# An antibody Fv against a DUF3908 family protein from Priestia megaterium

The binder covers a mixed surface on this Priestia megaterium DUF3908 family protein: the N-terminus, acidic side chains and a tryptophan on helices, and several neighbouring loops, one bearing adjacent phenylalanines. No binding has been measured: all structures are computed, and all outcomes are inferred from them.

Target sequence: MAYTFGEFKEEVKNRNFFGRQKYVSIVEDIQKLYDESTIKFFYPKNLTNDKEKELYIFFQDGYLLIQVDGQPQNKYQHYYCKPVSKTLVTSEYGVEELKVEFNNSQTLIFNDLADSNSEWRAEYTDYIKELYKII

Starting Fv: VH: EVQLVESGAEVVKPGASVKMSCKASGYTSTLHFMHWIKQTPGQGLEWIGAIGFLRGTASYTQKFKVKATLTSDKSSSTAYMQLSSLTSEDSAVYFCARAALDNHGSLDYWGQGTSVTVSS VL: DIVMTQSPASLTVSLGQRATISCRASKSLYSGDNNYLHWYQQRPGQPPKLLIYLASKLESGVPARFNGSGSGTDFTLNIHPVEEEDAATYYCQHTLNIITTFGSGTKLEIK

Here is the predicted structure of the unmutated complex.
Amino acid sequence: MAYTFGEFKEEVKNRNFFGRQKYVSIVEDIQKLYDESTIKFFYPKNLTNDKEKELYIFFQDGYLLIQVDGQPQNKYQHYYCKPVSKTLVTSEYGVEELKVEFNNSQTLIFNDLADSNSEWRAEYTDYIKELYKII
Amino acid sequence: EVQLVESGAEVVKPGASVKMSCKASGYTSTLHFMHWIKQTPGQGLEWIGAIGFLRGTASYTQKFKVKATLTSDKSSSTAYMQLSSLTSEDSAVYFCARAALDNHGSLDYWGQGTSVTVSS
Amino acid sequence: DIVMTQSPASLTVSLGQRATISCRASKSLYSGDNNYLHWYQQRPGQPPKLLIYLASKLESGVPARFNGSGSGTDFTLNIHPVEEEDAATYYCQHTLNIITTFGSGTKLEIK
Repeated sequence: MAYTFGEFKEEVKNRNFFGRQKYVSIVEDIQKLYDESTIKFFYPKNLTNDKEKELYIFFQDGYLLIQVDGQPQNKYQHYYCKPVSKTLVTSEYGVEELKVEFNNSQTLIFNDLADSNSEWRAEYTDYIKELYKII
Repeated sequence: EVQLVESGAEVVKPGASVKMSCKASGYTSTLHFMHWIKQTPGQGLEWIGAIGFLRGTASYTQKFKVKATLTSDKSSSTAYMQLSSLTSEDSAVYFCARAALDNHGSLDYWGQGTSVTVSS
Repeated sequence: DIVMTQSPASLTVSLGQRATISCRASKSLYSGDNNYLHWYQQRPGQPPKLLIYLASKLESGVPARFNGSGSGTDFTLNIHPVEEEDAATYYCQHTLNIITTFGSGTKLEIK
């Protein structure tokens, strides 16, 4: 099952959660700036690898991209947009990749292995499948 | 300073169960899996399964789906493996190992192994 | 199910010479510009130790006389020059998914 924002928020409280301090500030900012009940989907790119972390939060009116920095700064970008097309690629591992094109010329690509690692690949396959259903 | 400390050797009777542990320290285990590998004396490495600390999600090879049960305690960073209905074929050293979080999946740290002897 | 086939099962090499160990996968391990194939060394009475990851990259602290190569389904571990401490069993492993398999191992003896 996909890692929800509620689960992410609870895991930020766990003292064994890596990078806890930077994610505490993100959760607090989201709670101050947004109504959690309006969150449709949460997709954490690279949380389980060493690439730059990108947290996607989907709303009815578009999506929020949170770029996590090794410095104290976090960058929050809310895009007001609608999907105009979505392309799904599957493999023997299930849903492998989702490409979404938006009416604001933004394109997002979600890939099971690239956005995670070999251990988390199956979970990210489920993330991508569920995102496809709701976007 | 990553360390994986496994529980001590076990001598058990056929038909019994055994539960061993692997305590992780020196890193944040939340997003890691713990892997378990069997090695019978003089034999190769046989992957049993892995369990994730975040959700307790376990995956097994078909051979071990009934024999082994993996659990975890993320608050203590400890993974457990229970082996049931023991026979002499279960006498082996059992390693725990973790993988790096990058896109590699390589097992960069290993425990010292837990010896299980099933005596007739 | 990806089958990992190692050869030879055992190998005796003179000190200072080259040891060559093969690993073949039943399907390609190449994905996203990487080969998800790793090599381990296990000395008697010790746990395995990671030597090489992603087919050719040396793990920290591993001597340069260990060299990994290959792509797709066919991979090679070379040890040159072979030293006394290299007497061990060597295993390959794939990691395309959480369910992973090891090769059957190659025992290296030094004479």

Binder residues carry H: for the heavy chain or L: for the light chain, and target residues have no prefix. Numbering is sequential along each chain and follows no antibody scheme. Each round modifies the working design, the best one up to that point.

## CDR-H2 and the light-chain loops

Round 1 makes H:L54F + H:D102T + L:G32N + L:N97L, and predicted binding comes out stronger than for the starting design. In CDR-H2, leucine touches E11 and W120, while the broader phenylalanine also reaches Y3 and E7. In CDR-H3, H:T102 keeps contact with D50 without placing a negative charge beside it. L:N32 adds a hydrogen bond to N111 where glycine had no steady contact, and L:L97 rests against Y93 as asparagine did.

Wider packing, relief of repulsion and the new bond could each contribute. All four substitutions enter the working design.

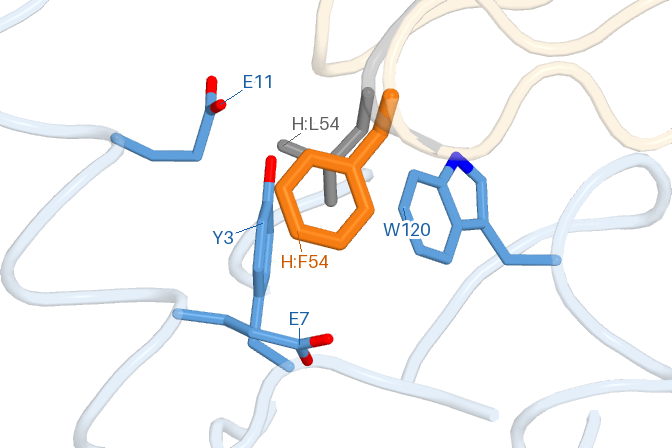
H:L54F beside Y3, E7, E11 and W120, with the old side chain in gray, the new one in orange and target residues in blue. Throughout, dashed lines are the polar contacts of just the one model drawn; the text goes by what most predictions agree on, which may be fewer bonds.

In round 2, modelled binding under H:F54H + L:L96Q is severely impaired. The smaller, more polar histidine keeps Y3, E7 and W120 but loses E11. L:Q96 retains the backbone hydrogen bond to R121, yet the light chain loses the salt bridge from L:K27 to E92 and contacts with S118 and E119. Either substitution could be responsible, and neither is kept.

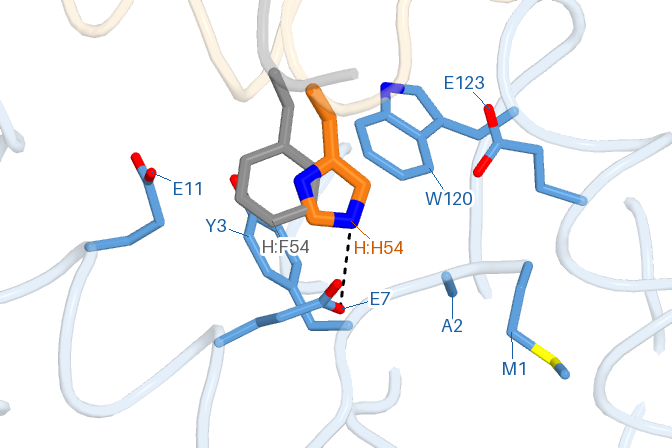
H:F54H with Y3, E7, E11 and W120.

## CDR-H3 near D50 and E119

Upon H:T102Y + L:K27D in round 3, the complex is predicted to form less readily. Tyrosine adds N49 to the D50 contact, but neighbouring H:L101 loses its backbone hydrogen bond to D50. In CDR-L1, aspartate cannot replace lysine's salt bridge with E92 and only grazes Y93. The charge reversal is a plausible cause, though it is not tested alone, and the pair is dropped.

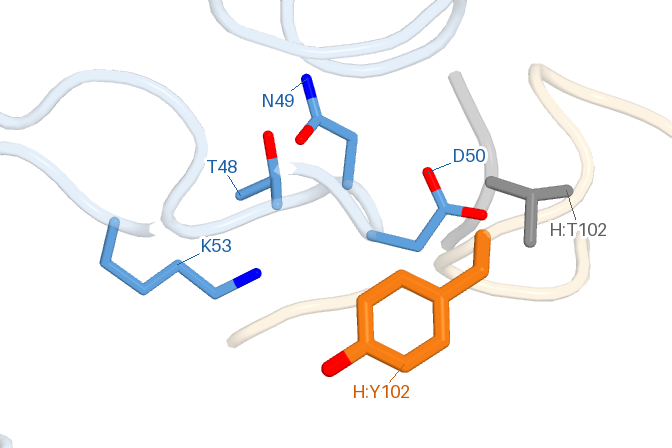
H:T102Y with T48, N49, D50 and K53.

Round 4 tests H:A99P, with no appreciable effect on affinity expected. Proline sits against E119 just as alanine does. H:H35 gains packing with E119 while H:L101 loses it with T48. The position seems to tolerate a rigid ring without profiting from it, so alanine stays.

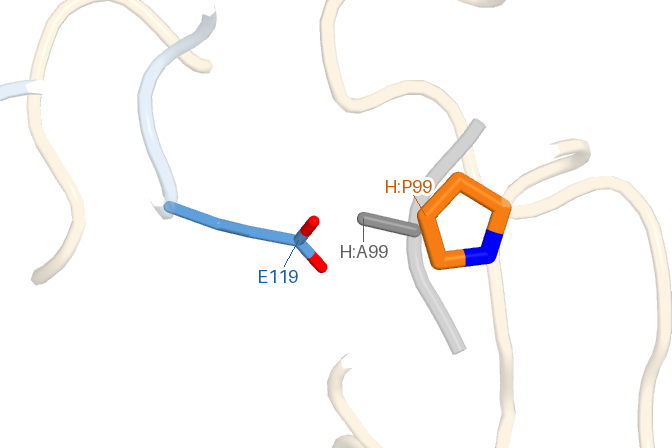
H:A99P next to E119.

## The N-terminal helix and the S118–W120 patch

In round 5, H:R55E + L:I98V is predicted to weaken binding greatly. Arginine forms a salt bridge with E7 and hydrogen bonds to the backbone of M1 and A2. Glutamate still touches M1, but gives up those bonds and brings like charge close to E7. The shorter L:V98 loses isoleucine's packing against E119, and H:F54 loses contact with W120. Repulsion probably contributes, although the valine may too. Both are discarded.

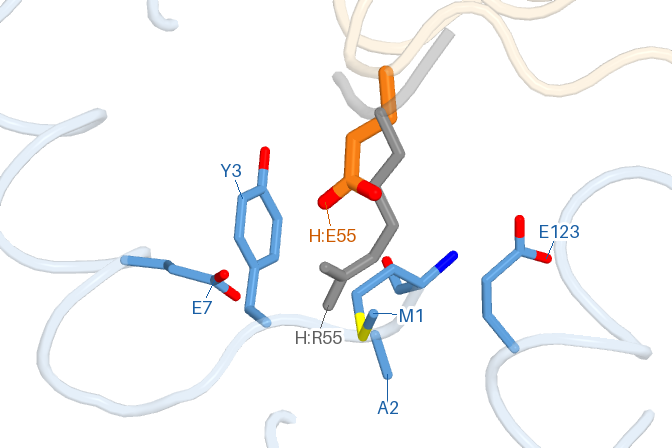
H:R55E with M1, A2, Y3, E7 and E123.

With H:G105F in round 6, computed binding comes out weaker than for the working design. This CDR-H3 glycine only brushes S118, whereas phenylalanine lies against it, so the contacts do not explain the loss. The loop may need glycine's flexibility or small size, and glycine is retained.

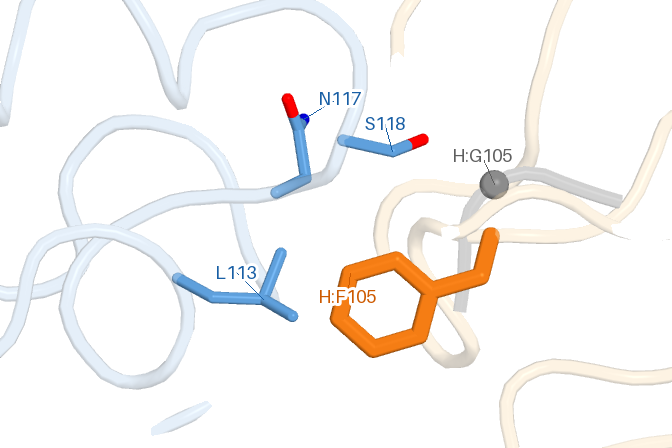
H:G105F near L113, N117 and S118.

In round 7, predicted binding under H:T28S + H:S29T + H:F54I + L:L96N is impaired. H:S28 trades packing with F17 for F18 and adds a hydrogen bond to the N16 backbone, while H:T29 makes only a glancing contact with N16. Isoleucine at H:54 holds Y3 and W120 but loses E7 and E11. L:N96 loses the backbone hydrogen bond to R121. A branched side chain may cover the helix less well than a flat ring, but the blame cannot be apportioned. None is carried forward.

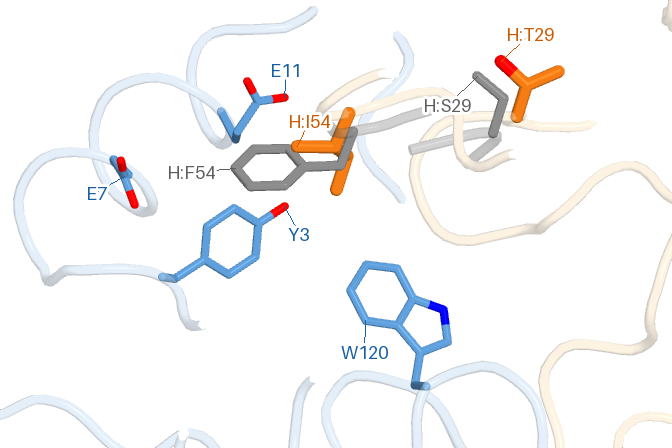
H:F54I and H:S29T, with target residues Y3, E7, E11 and W120.

Upon H:F54K in round 8, the modelled complex forms far less readily. Lysine keeps Y3 and W120 and gains a salt bridge with E7, but loses E11. The backbone hydrogen bonds from H:F33 to E119 and from H:L101 to D50 also disappear. This isolated substitution suggests that the site values a broad nonpolar ring above charge pairing, consistent with the leucine, histidine and isoleucine designs. Phenylalanine stays.

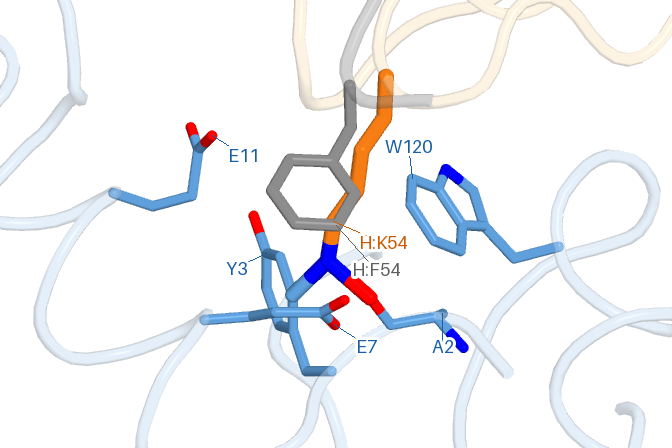
H:F54K with Y3, E7, E11 and W120.

## CDR-H1 and the F17–F18 loop

Round 9 makes H:Y27V, and the expected effect on affinity is beneficial. Tyrosine only skims N16 and F18, whereas valine settles against F18. H:L31 also gains packing with W120, although H:T28 loses its contacts with F17 and F18 and H:F33 its backbone bond to E119. A compact hydrophobic side chain may seat the loop better against the aromatic surface. H:V27 joins the working design.

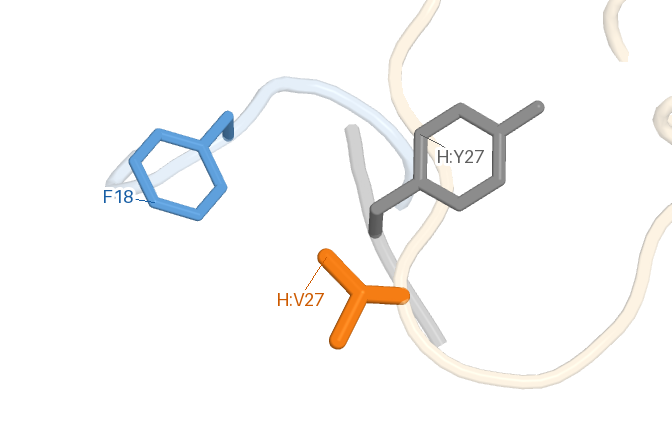
H:Y27V beside F18.

In round 10, H:S29L + L:L96P is predicted to weaken binding sharply. Leucine turns serine's marginal contacts into packing with F17 and F18, but H:L31 loses F17. L:P96 keeps Y93 and adds L113, yet loses the backbone hydrogen bond to R121. Proline has no amide hydrogen and restricts the backbone, which may disturb CDR-L3, though crowding in CDR-H1 is also possible. Neither is adopted.

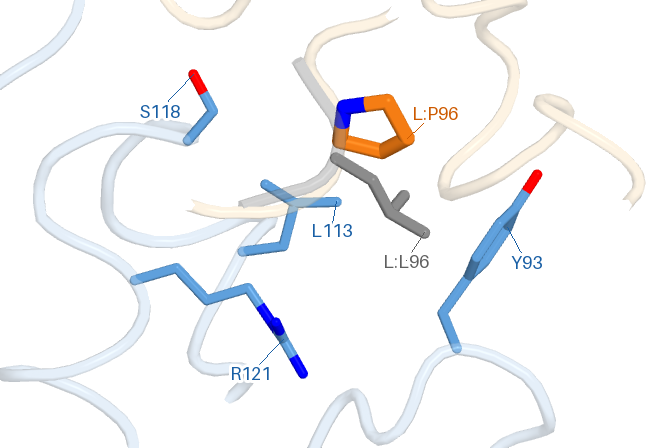
L:L96P with Y93, L113, S118 and R121.

With H:L31Y + H:F33G + H:L101E + L:S28A in round 11, predicted binding comes out weaker than for the working design. H:Y31 keeps F17 and the backbone bond to W120 and gains F18, but loses leucine's packing with Y3, L47 and W120. H:G33 removes the ring that covered E119 and W120. H:E101 makes a backbone hydrogen bond with D50, and L:A28 loses a faint contact with Y93.

The binder also shifts its pose. Lost cover around W120 is a likely contributor, and the set is dropped.

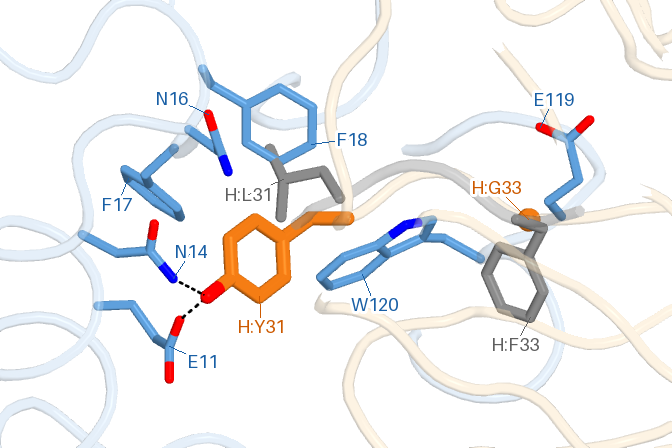
H:L31Y and H:F33G with F17, F18, E119 and W120.

## The N-terminus and the loops facing CDR-H3

In round 12, computed binding under H:R55N + H:T102I is impaired. Asparagine hydrogen-bonds to E123 but abandons arginine's contacts with M1, A2 and E7. H:I102 lies against N49 and D50, which threonine only lightly touches in the working design. As in round 5, losing the long, positive side chain is a likely cost, though again it is not isolated. The working design is unchanged.

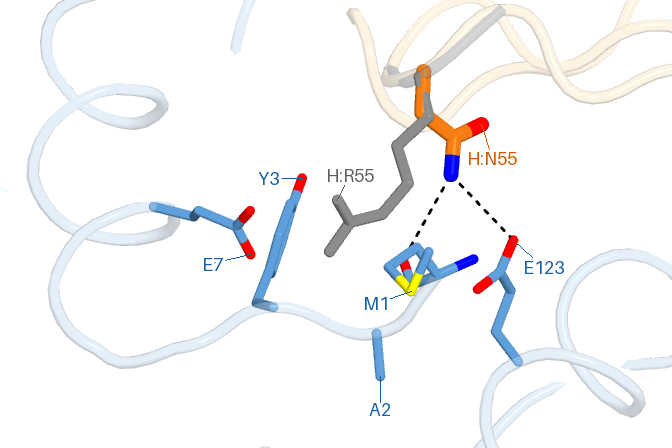
H:R55N with M1, A2, E7 and E123.

Upon H:N103L + L:L97Q in round 13, the complex is predicted to form more readily. Asparagine at H:103 hovers near N49, K51, L113 and S116–S118, whereas leucine makes a definite nonpolar contact with A114. L:Q97 gives up packing with Y93 and only grazes the target. The new leucine contact is the more evident explanation, but the two are not separated. Both are carried forward.

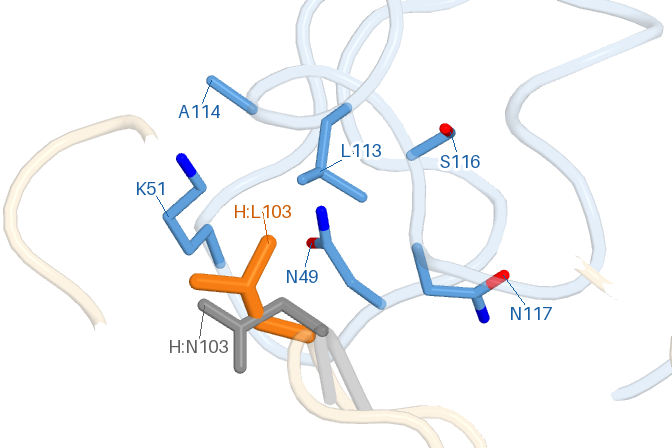
H:N103L with N49, L113, A114, S116 and N117.

Round 14 makes H:F33V + H:L103Y, and the expected effect on affinity is strongly detrimental. The substitutions shrink the side chain covering E119 and W120 and enlarge the one against A114. The model cannot place this binder reliably, so its contacts are unknown and neither substitution can be singled out. Both are discarded.

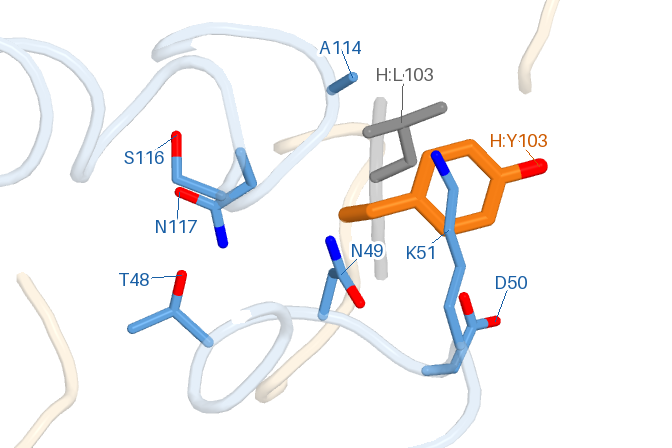
H:L103Y near N49, D50, A114 and N117.

## The resulting interface

The best design overall comes from round 13 and carries H:Y27V + H:L54F + H:D102T + H:N103L + L:G32N + L:N97Q. It is predicted to bind far better than the starting Fv, with a confidently modelled interface.

Final Fv: VH: EVQLVESGAEVVKPGASVKMSCKASGVTSTLHFMHWIKQTPGQGLEWIGAIGFFRGTASYTQKFKVKATLTSDKSSSTAYMQLSSLTSEDSAVYFCARAALTLHGSLDYWGQGTSVTVSS VL: DIVMTQSPASLTVSLGQRATISCRASKSLYSNDNNYLHWYQQRPGQPPKLLIYLASKLESGVPARFNGSGSGTDFTLNIHPVEEEDAATYYCQHTLQIITTFGSGTKLEIK

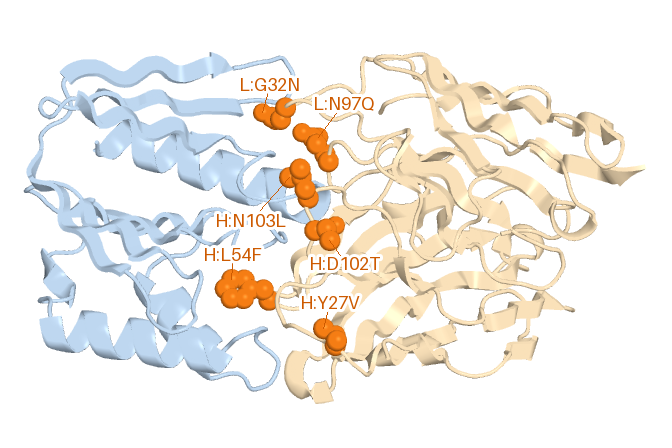
The whole final complex, with the target in pale blue, the binder in pale orange and side chains that differ from the start as orange spheres.

## What the target wants

The predictions favor hydrophobic cover around W120: phenylalanine at H:54, which also spans Y3 and E11, with H:L31 and H:F33 alongside. They favor a compact nonpolar residue at H:27 against F18 and, less certainly, leucine at H:103 against A114.

Around this core, the preferred models pair H:R55 with E7, H:K74 with E11 and L:K27 with E92. They place a neutral threonine at H:102 beside D50, and hydrogen bonds from H:H35 to E119 and L:N32 to N111. In CDR-L3, L:L96 and L:I98 hold R121 and S118 through backbone bonds.

The clearest things to avoid, on these predictions, are lysine at H:54 and phenylalanine at H:105. Combined substitutions also argue against acidic residues facing E7, D50 or E92, shrinking H:F33, and replacing H:R55 or L:L96. An added contact or salt bridge does not by itself bring better predicted binding.